The target is an NlpC/P60 domain-containing protein from an unclassified Caudoviricetes phage, possibly just one domain of it: MISWHRGYNCASWAVDRLNYLHGLDIKVTNGSEWQASFIPFMRKLFRPVDRPVDGCLVVMKGLDGTMHLGVYEDYMVRHNYKAHGGAGSLIASDLGTIRAEFDKRIRFYVVN

The starting binder is an antibody Fv: VH: EVQLQQSGAELARPGASVKLSCKASGYTFTYYAIQWVKQRPGQGLEWIGAISPNSGTTRYIQNFKGKATLTADKSSSTAYMQLSSLASEDSAVYYCARSGDEDESTSMAYWGQGTSVTVSS VL: DIVMTQSPASLSMAIGEKVTIRCITSTDIENWLNWYQQKPGEPPKLLISEAKTLAPGVPSRFSSSGYGTDFVFTIENMLSEDVADYYCLQFFDYPETFGGGTKLEIK

Co-folded model of the target and the binder:
């Protein structure tokens, strides 16, 4: 079972899934600096789209300044998510739930 | 129809506090962040911060940390901004705003009418 | 924070002329940029979202282009009702930040 923890978070899961689905070799640093290591890959390998498609990257931005990653599959966002005060887990959330949690600050990206 | 109705003009003395309100209607209040913007007379727009009514999470631009406090009351669909330790530079019009509808994925599309705050000695 | 450099700060144009306003960002913000119009005594009005999409009811003489760090806002055939202040806004990251504004006047 894959679940959220300090060494394996939302980015760890999403990157592993994207590498598997698209044959990529994205690598990110663990811990708080993972966003800085991911952004160059995002800008190089992906482009934004208005509507999600299966296998696309979902970027979710919280007011607390965090970036959260998931992958869109079968009308759901699959992500390794840790709720406030809860244990993290790999879950699938519909877009309505995601939009409410992240205040409509979500974007979809496809491989170039 | 989405509406943001802001509270009336405030006149305050230096050092006081005021609490501005922004009442939302025409949509599900907890689904959208409320953002706050300052505009001094004849000056540009300044983003102050935002609050998620769903989680209570706030974000402020550095200049307003300690100056502004954002809260939201789900039961009345009302967002609030308290300005503390008022000084003359806090005299401005303050706007609340909401992001666009789900399929627009944009920022501040719906705006309140603004609340004027005047700090006089 | 992402710095927005908007130019010019003021602009005087004759009716029928083309208006051009630029917004330069300190970092790559993709297309996460809005343009706003503000007339005296009114709140800002969203004209263009995501650097290219006209808001409902906005005339086609308004347009925008750009991606990354360099954005351009255009009014073809200026009308007297276009006299206003104009602002760009990035919403790529929090905190969101405005450009300094452009005051548009009739020559």
């Amino acid at each position: 079972m894959i679940s959220w923890h300090r060494g394996y978070n939302c980015a760890s899961w999403a990157v592993d899934r994207l590498n598997y689905l698209h044959g990529l070799d994205i690598k990110v640093t663990n811990g708080s600096e993972w966003q800085a290591s991911f952004i160059p890959f995002m800008r190089k390998l992906f482009r934004p789209v208005d509507r999600p498609v299966d296998g696309c990257l979902v970027v979710m931005k919280g007011l607390d300044g965090t970036m959260h990653l998931g992958v869109y599959e079968d009308y759901m966002v699959r992500h390794n998510y840790k709720a406030h005060g809860g244990a993290g887990s790999l879950i699938a959330s519909d877009l309505g739930t995601i939009r409410a949690e992240f205040d409509k600050r979500i974007r979809f990206y496809v491989v170039n | 129809e989405v509406q943001l109705q802001q509270s009336g003009a405030e006149l305050a003395r230096p050092g006081a506090s005021v609490k501005l309100s922004c009442k939302a209607s025409g949509y599900t209040f907890t689904y959208y962040a409320i953002q706050w913007v300052k505009q001094r007379p004849g000056q540009g727009l300044e983003w102050i911060g935002a609050i998620s009514p769903n989680s209570g999470t706030t974000r402020y631009i550095q200049n307003f940390k300690g100056k502004a406090t954002l809260t939201a009351d789900k039961s009345s669909s009302t967002a609030y901004m308290q300005l503390s330790s008022l000084a003359s530079e806090d005299s401005a019009v303050y706007y609340c705003a909401r992001s666009g509808d789900e399929d627009e994925s944009t920022s501040m599309a719906y705006w309140g009418q603004g609340t004027s705050v005047t700090v006089s000695s | 924070d992402i710095v927005m450099t908007q130019s010019p700060a003021s602009l005087s144009m004759a009716i029928g002329e083309k208006v051009t306003i630029r917004c330069i960002t300190s970092t790559d913000i993709e297309n996460w940029l809005n343009w706003y119009q503000q007339k005296p005594g009114e709140p800002p009005k969203l004209l263009i979202s995501e650097a290219k999409t006209l808001a409902p009811g906005v005339p086609s003489r308004f347009s925008s282009s750009g991606y990354g760090t360099d954005f351009v806002f255009t009014i073809e055939n200026m009308l007297s009702e276009d006299v206003a202040d104009y602002y760009c806004l990035q919403f790529f990251d929090y905190p969101e930040t405005f450009g300094g504004g452009t005051k548009l006047e009739i020559k």

The site centres on a strand running from Arg105 to Tyr109, with Lys61, the Leu63 loop, the Arg43 to Asp50 stretch and a helix carrying Arg99 and Ala100 around it. It is mostly basic, though Asp50 and Asp103 add negative charge. Numbering is sequential along each chain; antibody residues are marked VH or VL, and unmarked residues are the target's. Every structure and every gain, loss or tie described here is a computational estimate, not a measurement.

The first design, VH Glu104Thr, comes out ahead of the starting Fv in the prediction. The CDR-H3 glutamate has no steady contact, whereas the threonine hydrogen-bonds to Arg99 through its own backbone. Elsewhere, VL Tyr67 settles against Pro48 and VL Glu30 pairs with Arg43, while two VL backbone hydrogen bonds disappear. The benefit may lie in how the loop sits. This becomes the running best.

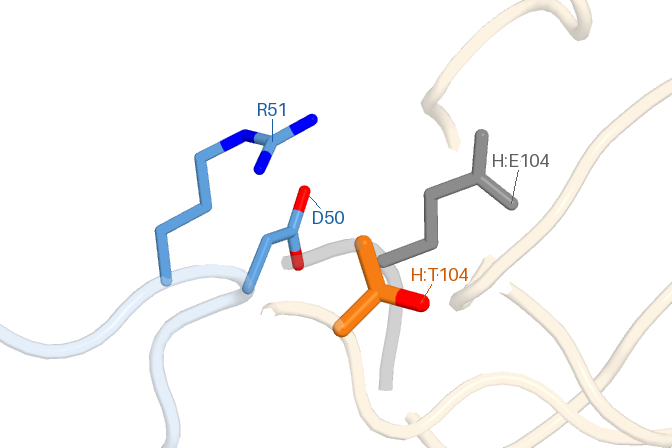
VH Glu104Thr near Asp50 and Arg51, with the old binder laid onto the new pose, the old side chain gray, the new one orange and target residues blue. Each close-up shows one of several predicted models, with close polar atoms joined by dashes; the text counts only contacts that most of the models share.

VH Thr30Leu + VH Glu102Pro + VH Asp103Leu + VH Ser105His falls far behind, with no reliable placement on the target. The original CDR-H3 residues hydrogen-bond to Arg99 and Ile106 and form a salt bridge with Arg51. Removing two acids and stiffening the loop could be costly on a basic surface, but the four effects cannot be separated.

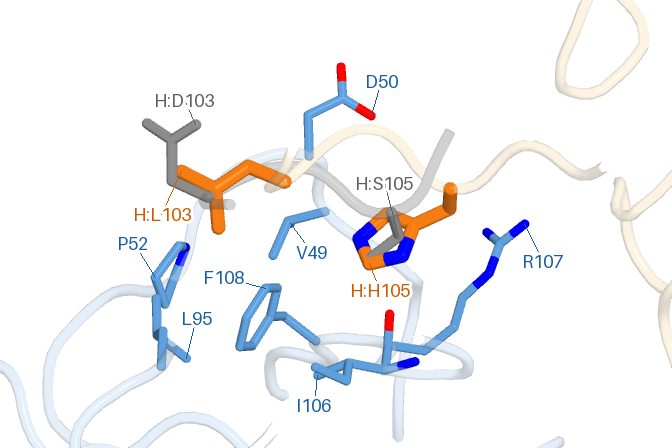
VH Asp103Leu and VH Ser105His, with target residues including Asp50, Leu95 and Ile106 to Phe108.

With VH Ser52Tyr + VH Ser105Asp, the prediction puts the design far behind and finds no dependable pose. The serines hydrogen-bond to Asp103 and the Ile106 backbone, respectively. Either replacement might disturb that fit, and this pair alone cannot tell us which.

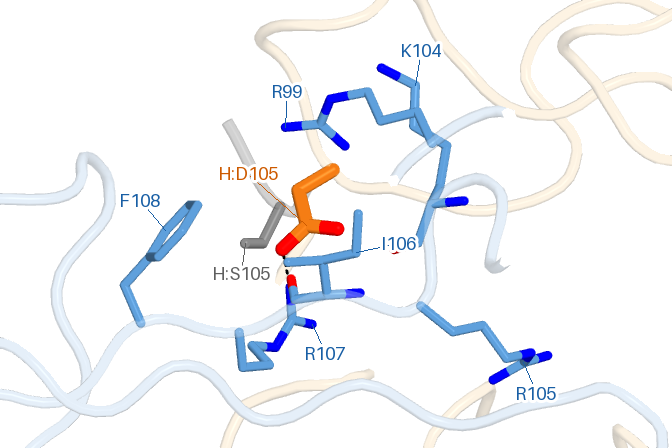
VH Ser105Asp beside Arg99 and the Lys104 to Phe108 stretch.

VL Glu30Asp + VL Phe91Met + VL Phe92Ser + VL Tyr94Gln also lands far behind, without a convincing complex. In the running best, VL Glu30 reaches Arg43 and Tyr109, the phenylalanines' backbones bond to the central strand, and VL Tyr94 rests on Leu63 and Arg105. Removing three aromatics together may leave CDR-L3 poorly supported.

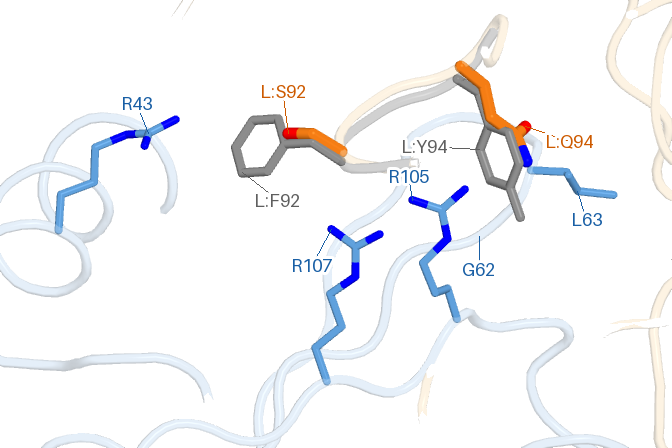
VL Tyr94Gln and VL Phe92Ser laid onto the earlier pose, with Arg43, Leu63, Arg105 and Arg107.

On its own, VL Tyr94Leu comes out behind. Leucine still lies against Leu63 and Arg105 but cannot make the tyrosine's hydrogen bond to Arg105. Hydrophobic contact alone seems insufficient here.

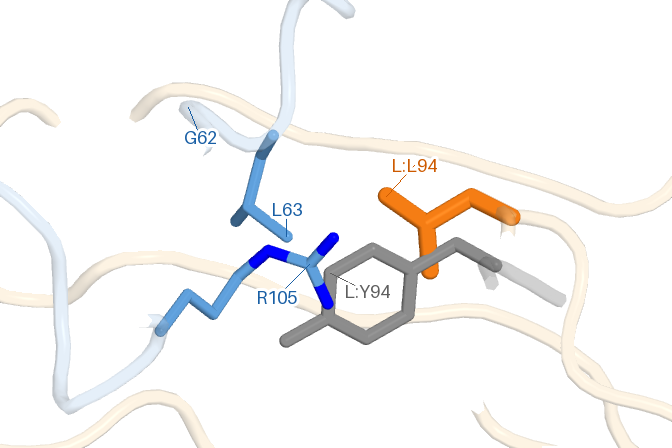
VL Tyr94Leu next to Gly62, Leu63 and Arg105.

VH Ser105Asp alone comes out about level with the running best and is not kept. Aspartate preserves the hydrogen bond to the Ile106 backbone, touches Arg105 and adds a salt bridge with Arg99, and the two lost VL backbone bonds return. Those additions do not explain a tie, though stripping water from a charge may offset them. The result does point to VH Ser52Tyr, alone or in combination, as the trouble in the earlier pair.

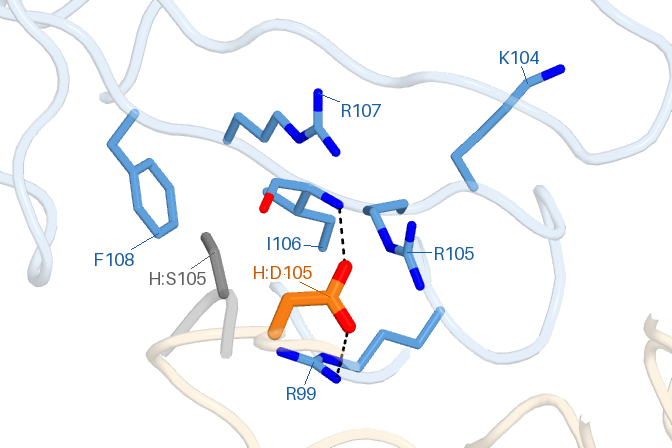
VH Ser105Asp among Arg99, Arg105, Ile106 and Arg107.

VH Thr30Ala + VH Ser52Phe + VH Asn54Phe + VL Glu50Lys moves ahead in the prediction. In CDR-L2, lysine turns a close encounter of like charges with Asp50 into a salt bridge. In CDR-H2, both positions give up hydrogen bonds, VH Phe52 lying against Asp103 and VH Phe54 against Ala100 and Glu101. VH Ala30 loses only a marginal contact, and the salt bridges to Arg43 go too. The charge reversal is the easiest gain to rationalize, but it is not isolated. All four are carried forward.

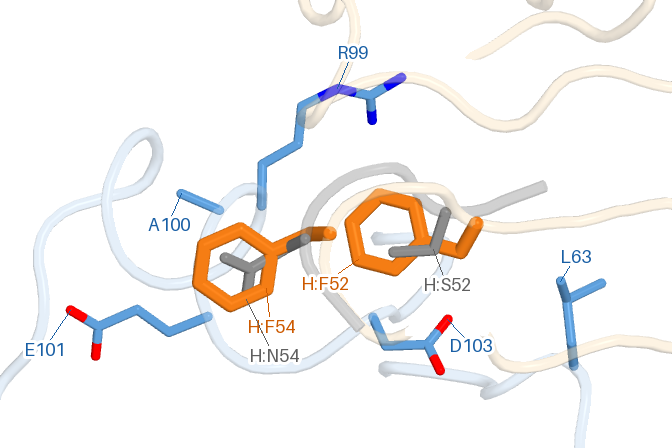
VH Ser52Phe and VH Asn54Phe, with Leu63, Arg99 to Glu101 and Asp103.

The prediction places VH Phe54Arg far behind, and the pose becomes uncertain. Phenylalanine covers Ala100 and Glu101, and although arginine might seem a natural partner for that glutamate, a long cation apparently suits this spot less than neutral phenylalanine or asparagine.

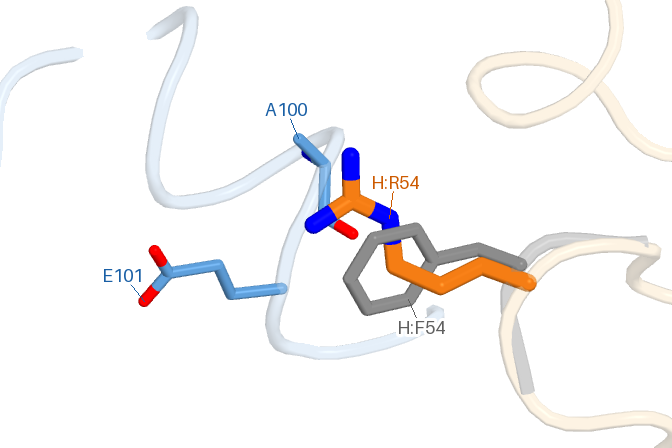
VH Phe54Arg laid onto the earlier pose, by Ala100 and Glu101.

VH Tyr31Arg + VH Gln35Met + VL Asp28Val + VL Tyr94Leu trails by a wide margin. VH Arg31 only grazes the target where tyrosine sat on Ala100, and VH Met35 loses a faint contact with Arg105. VL Val28 drops the backbone bond to Arg43, and VL Leu94 again lacks the bond to Arg105. New contacts with Asp103 and Lys104 evidently do not compensate.

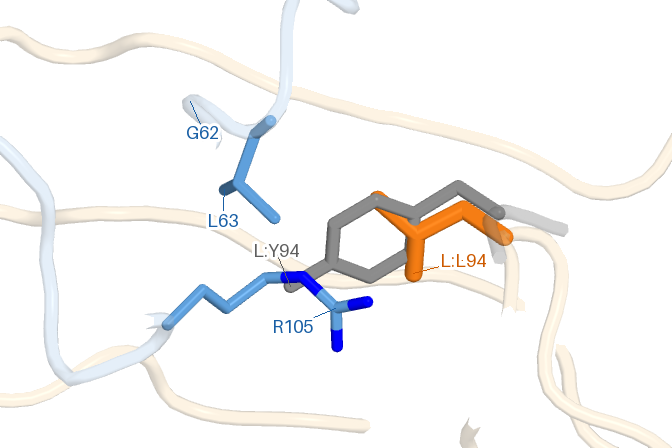
VL Tyr94Leu with Gly62, Leu63 and Arg105.

VH Arg59Asn + VL Phe91Gln comes out far behind. Asparagine keeps both the packing and the hydrogen bond at Leu63, while glutamine retains a backbone bond to Arg105 but loses the packing there and the bond to Arg107. That casts suspicion on VL position 91, although the contact changes are modest for so large a drop.

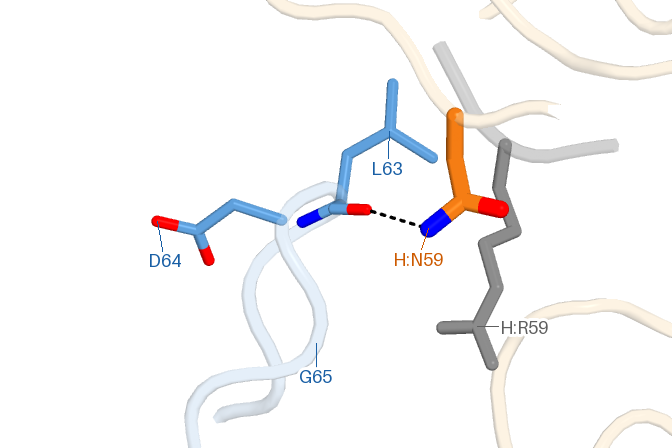
VH Arg59Asn beside Leu63, Asp64 and Gly65.

For VH Phe29Asp + VH Phe54Gly + VL Asn31Gly + VL Lys50Glu, the predicted result is far behind, with no trustworthy binding mode. The set removes the cover on Ala100, a light touch on Pro48 and the salt bridge to Asp50. VH Phe29 has no steady target contact, but this residue usually anchors CDR-H1 from within, so a charge there may distort the loop.

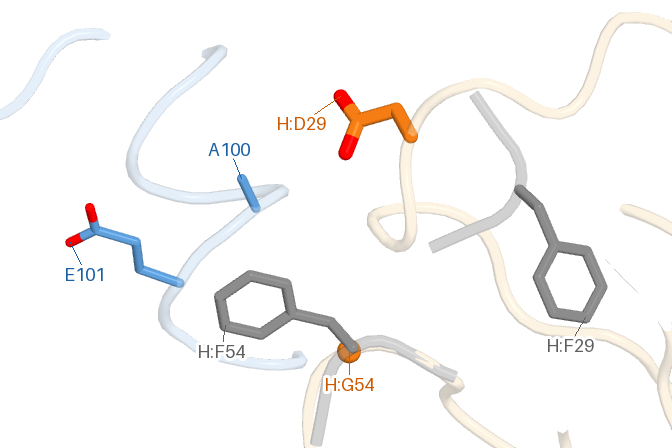
VH Phe54Gly and VH Phe29Asp laid onto the earlier pose, with Ala100 and Glu101.

VH Gln35Tyr + VL Tyr94Asp drops far behind and cannot be placed with confidence. Aspartate complements Arg105 in charge but offers little surface to Leu63. Tyrosine at VH position 35, where glutamine just brushes Arg105, may also crowd the floor of the binding site.

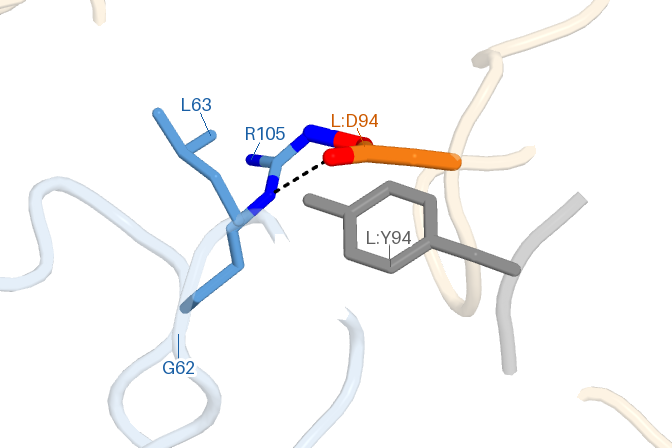
VL Tyr94Asp near Gly62, Leu63 and Arg105.

VH Phe54Asn + VH Ser105Asp comes out ahead in the prediction, and both substitutions enter the running best. The restored asparagine trades packing for its hydrogen bond to the Ala100 backbone. VH Ser105, by now only skimming Asp50 and Ile106, gives way to an aspartate that bridges Arg105 and Arg107. Since that substitution previously tied while pairing with Arg99, its value may depend on context, or the gain may come from the asparagine.

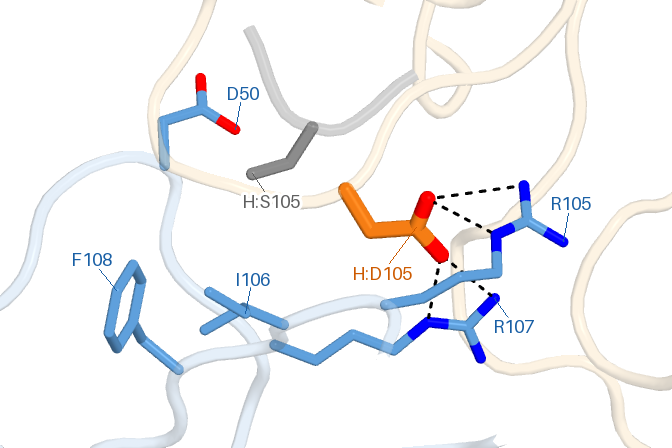
VH Ser105Asp with Asp50 and Arg105 to Phe108.

VH Ile51Trp + VL Phe91Tyr ends up far behind, with no well-defined pose. VL Phe91 lies against Arg105 and bonds to Arg107 through its backbone, and there may be no room for an added hydroxyl. Equally, VH Ile51 scarcely reaches Leu63 and normally points into its own domain, where tryptophan could be too bulky.

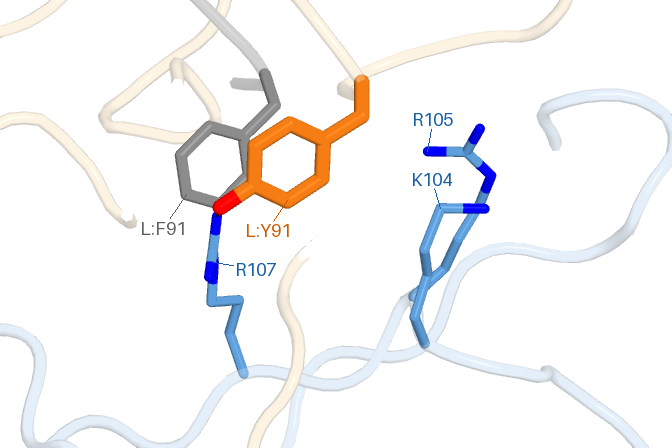
VL Phe91Tyr beside Lys104, Arg105 and Arg107.

VL Trp32Arg + VL Tyr94Leu comes out far behind in the prediction. Tryptophan packs against Pro48 and Arg107 and hydrogen-bonds to Tyr109, whereas arginine keeps only the Arg107 contact, now between like charges. Arg105 loses its bond to VL Tyr94, its salt bridge with VH Asp105 and its packing with VL Phe91. The drop exceeds that of VL Tyr94Leu alone on an earlier background, suggesting the arginine adds its own penalty.

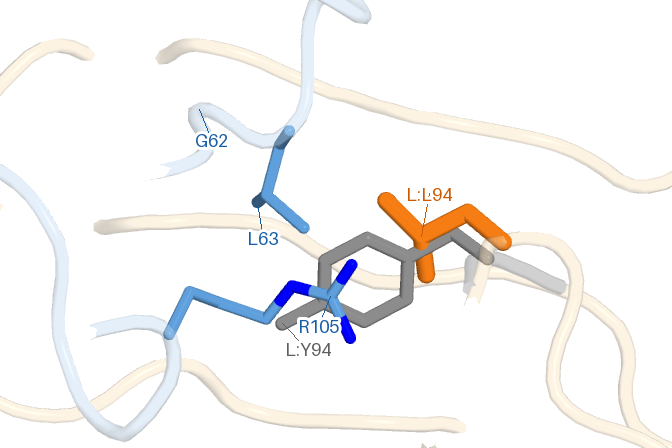
VL Tyr94Leu against Gly62, Leu63 and Arg105.

The best design overall carries VH Thr30Ala + VH Ser52Phe + VH Glu104Thr + VH Ser105Asp + VL Glu50Lys, and it comes out far ahead of the start with a confidently predicted interface: VH: EVQLQQSGAELARPGASVKLSCKASGYTFAYYAIQWVKQRPGQGLEWIGAIFPNSGTTRYIQNFKGKATLTADKSSSTAYMQLSSLASEDSAVYYCARSGDEDTDTSMAYWGQGTSVTVSS VL: DIVMTQSPASLSMAIGEKVTIRCITSTDIENWLNWYQQKPGEPPKLLISKAKTLAPGVPSRFSSSGYGTDFVFTIENMLSEDVADYYCLQFFDYPETFGGGTKLEIK

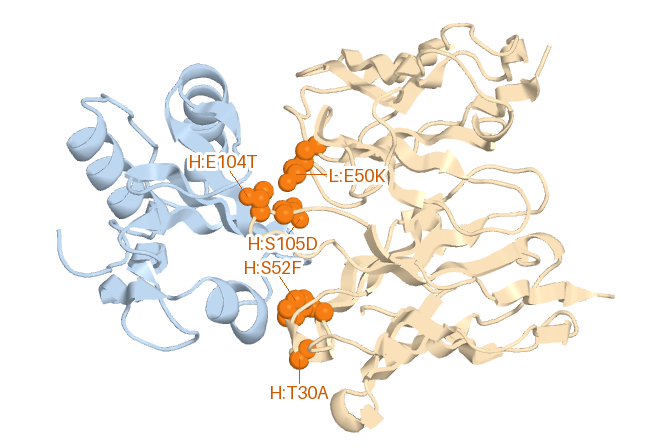
The whole final complex, with the target pale blue, the binder pale orange and side chains that differ from the start as orange spheres.

The predictions favor surrounding Arg105 and Arg107 with aromatics and acids. VL Trp32, VL Phe91 and VL Tyr94 supply the rings, with the tyrosine's hydrogen bond apparently mattering alongside its packing on Leu63. VL Glu96 and VH Asp105 supply the negative charge, and VL Asp93 does the same for Lys61. Acidic Asp50 is matched by a lysine at VL position 50.

In VH, the predictions favor threonine over glutamate at position 104, where it ends up bonded to the Asp50 backbone. Around Ala100 and Asp103, the best design uses neutral side chains: VH Tyr31 and VH Phe52 for packing, and VH Asn54 for a hydrogen bond. They disfavor arginine at VH position 54, leucine at VL position 94 and, less certainly, positive charge beside Arg107, changes to VL Phe91, and extra bulk or charge at positions likely to support the loops.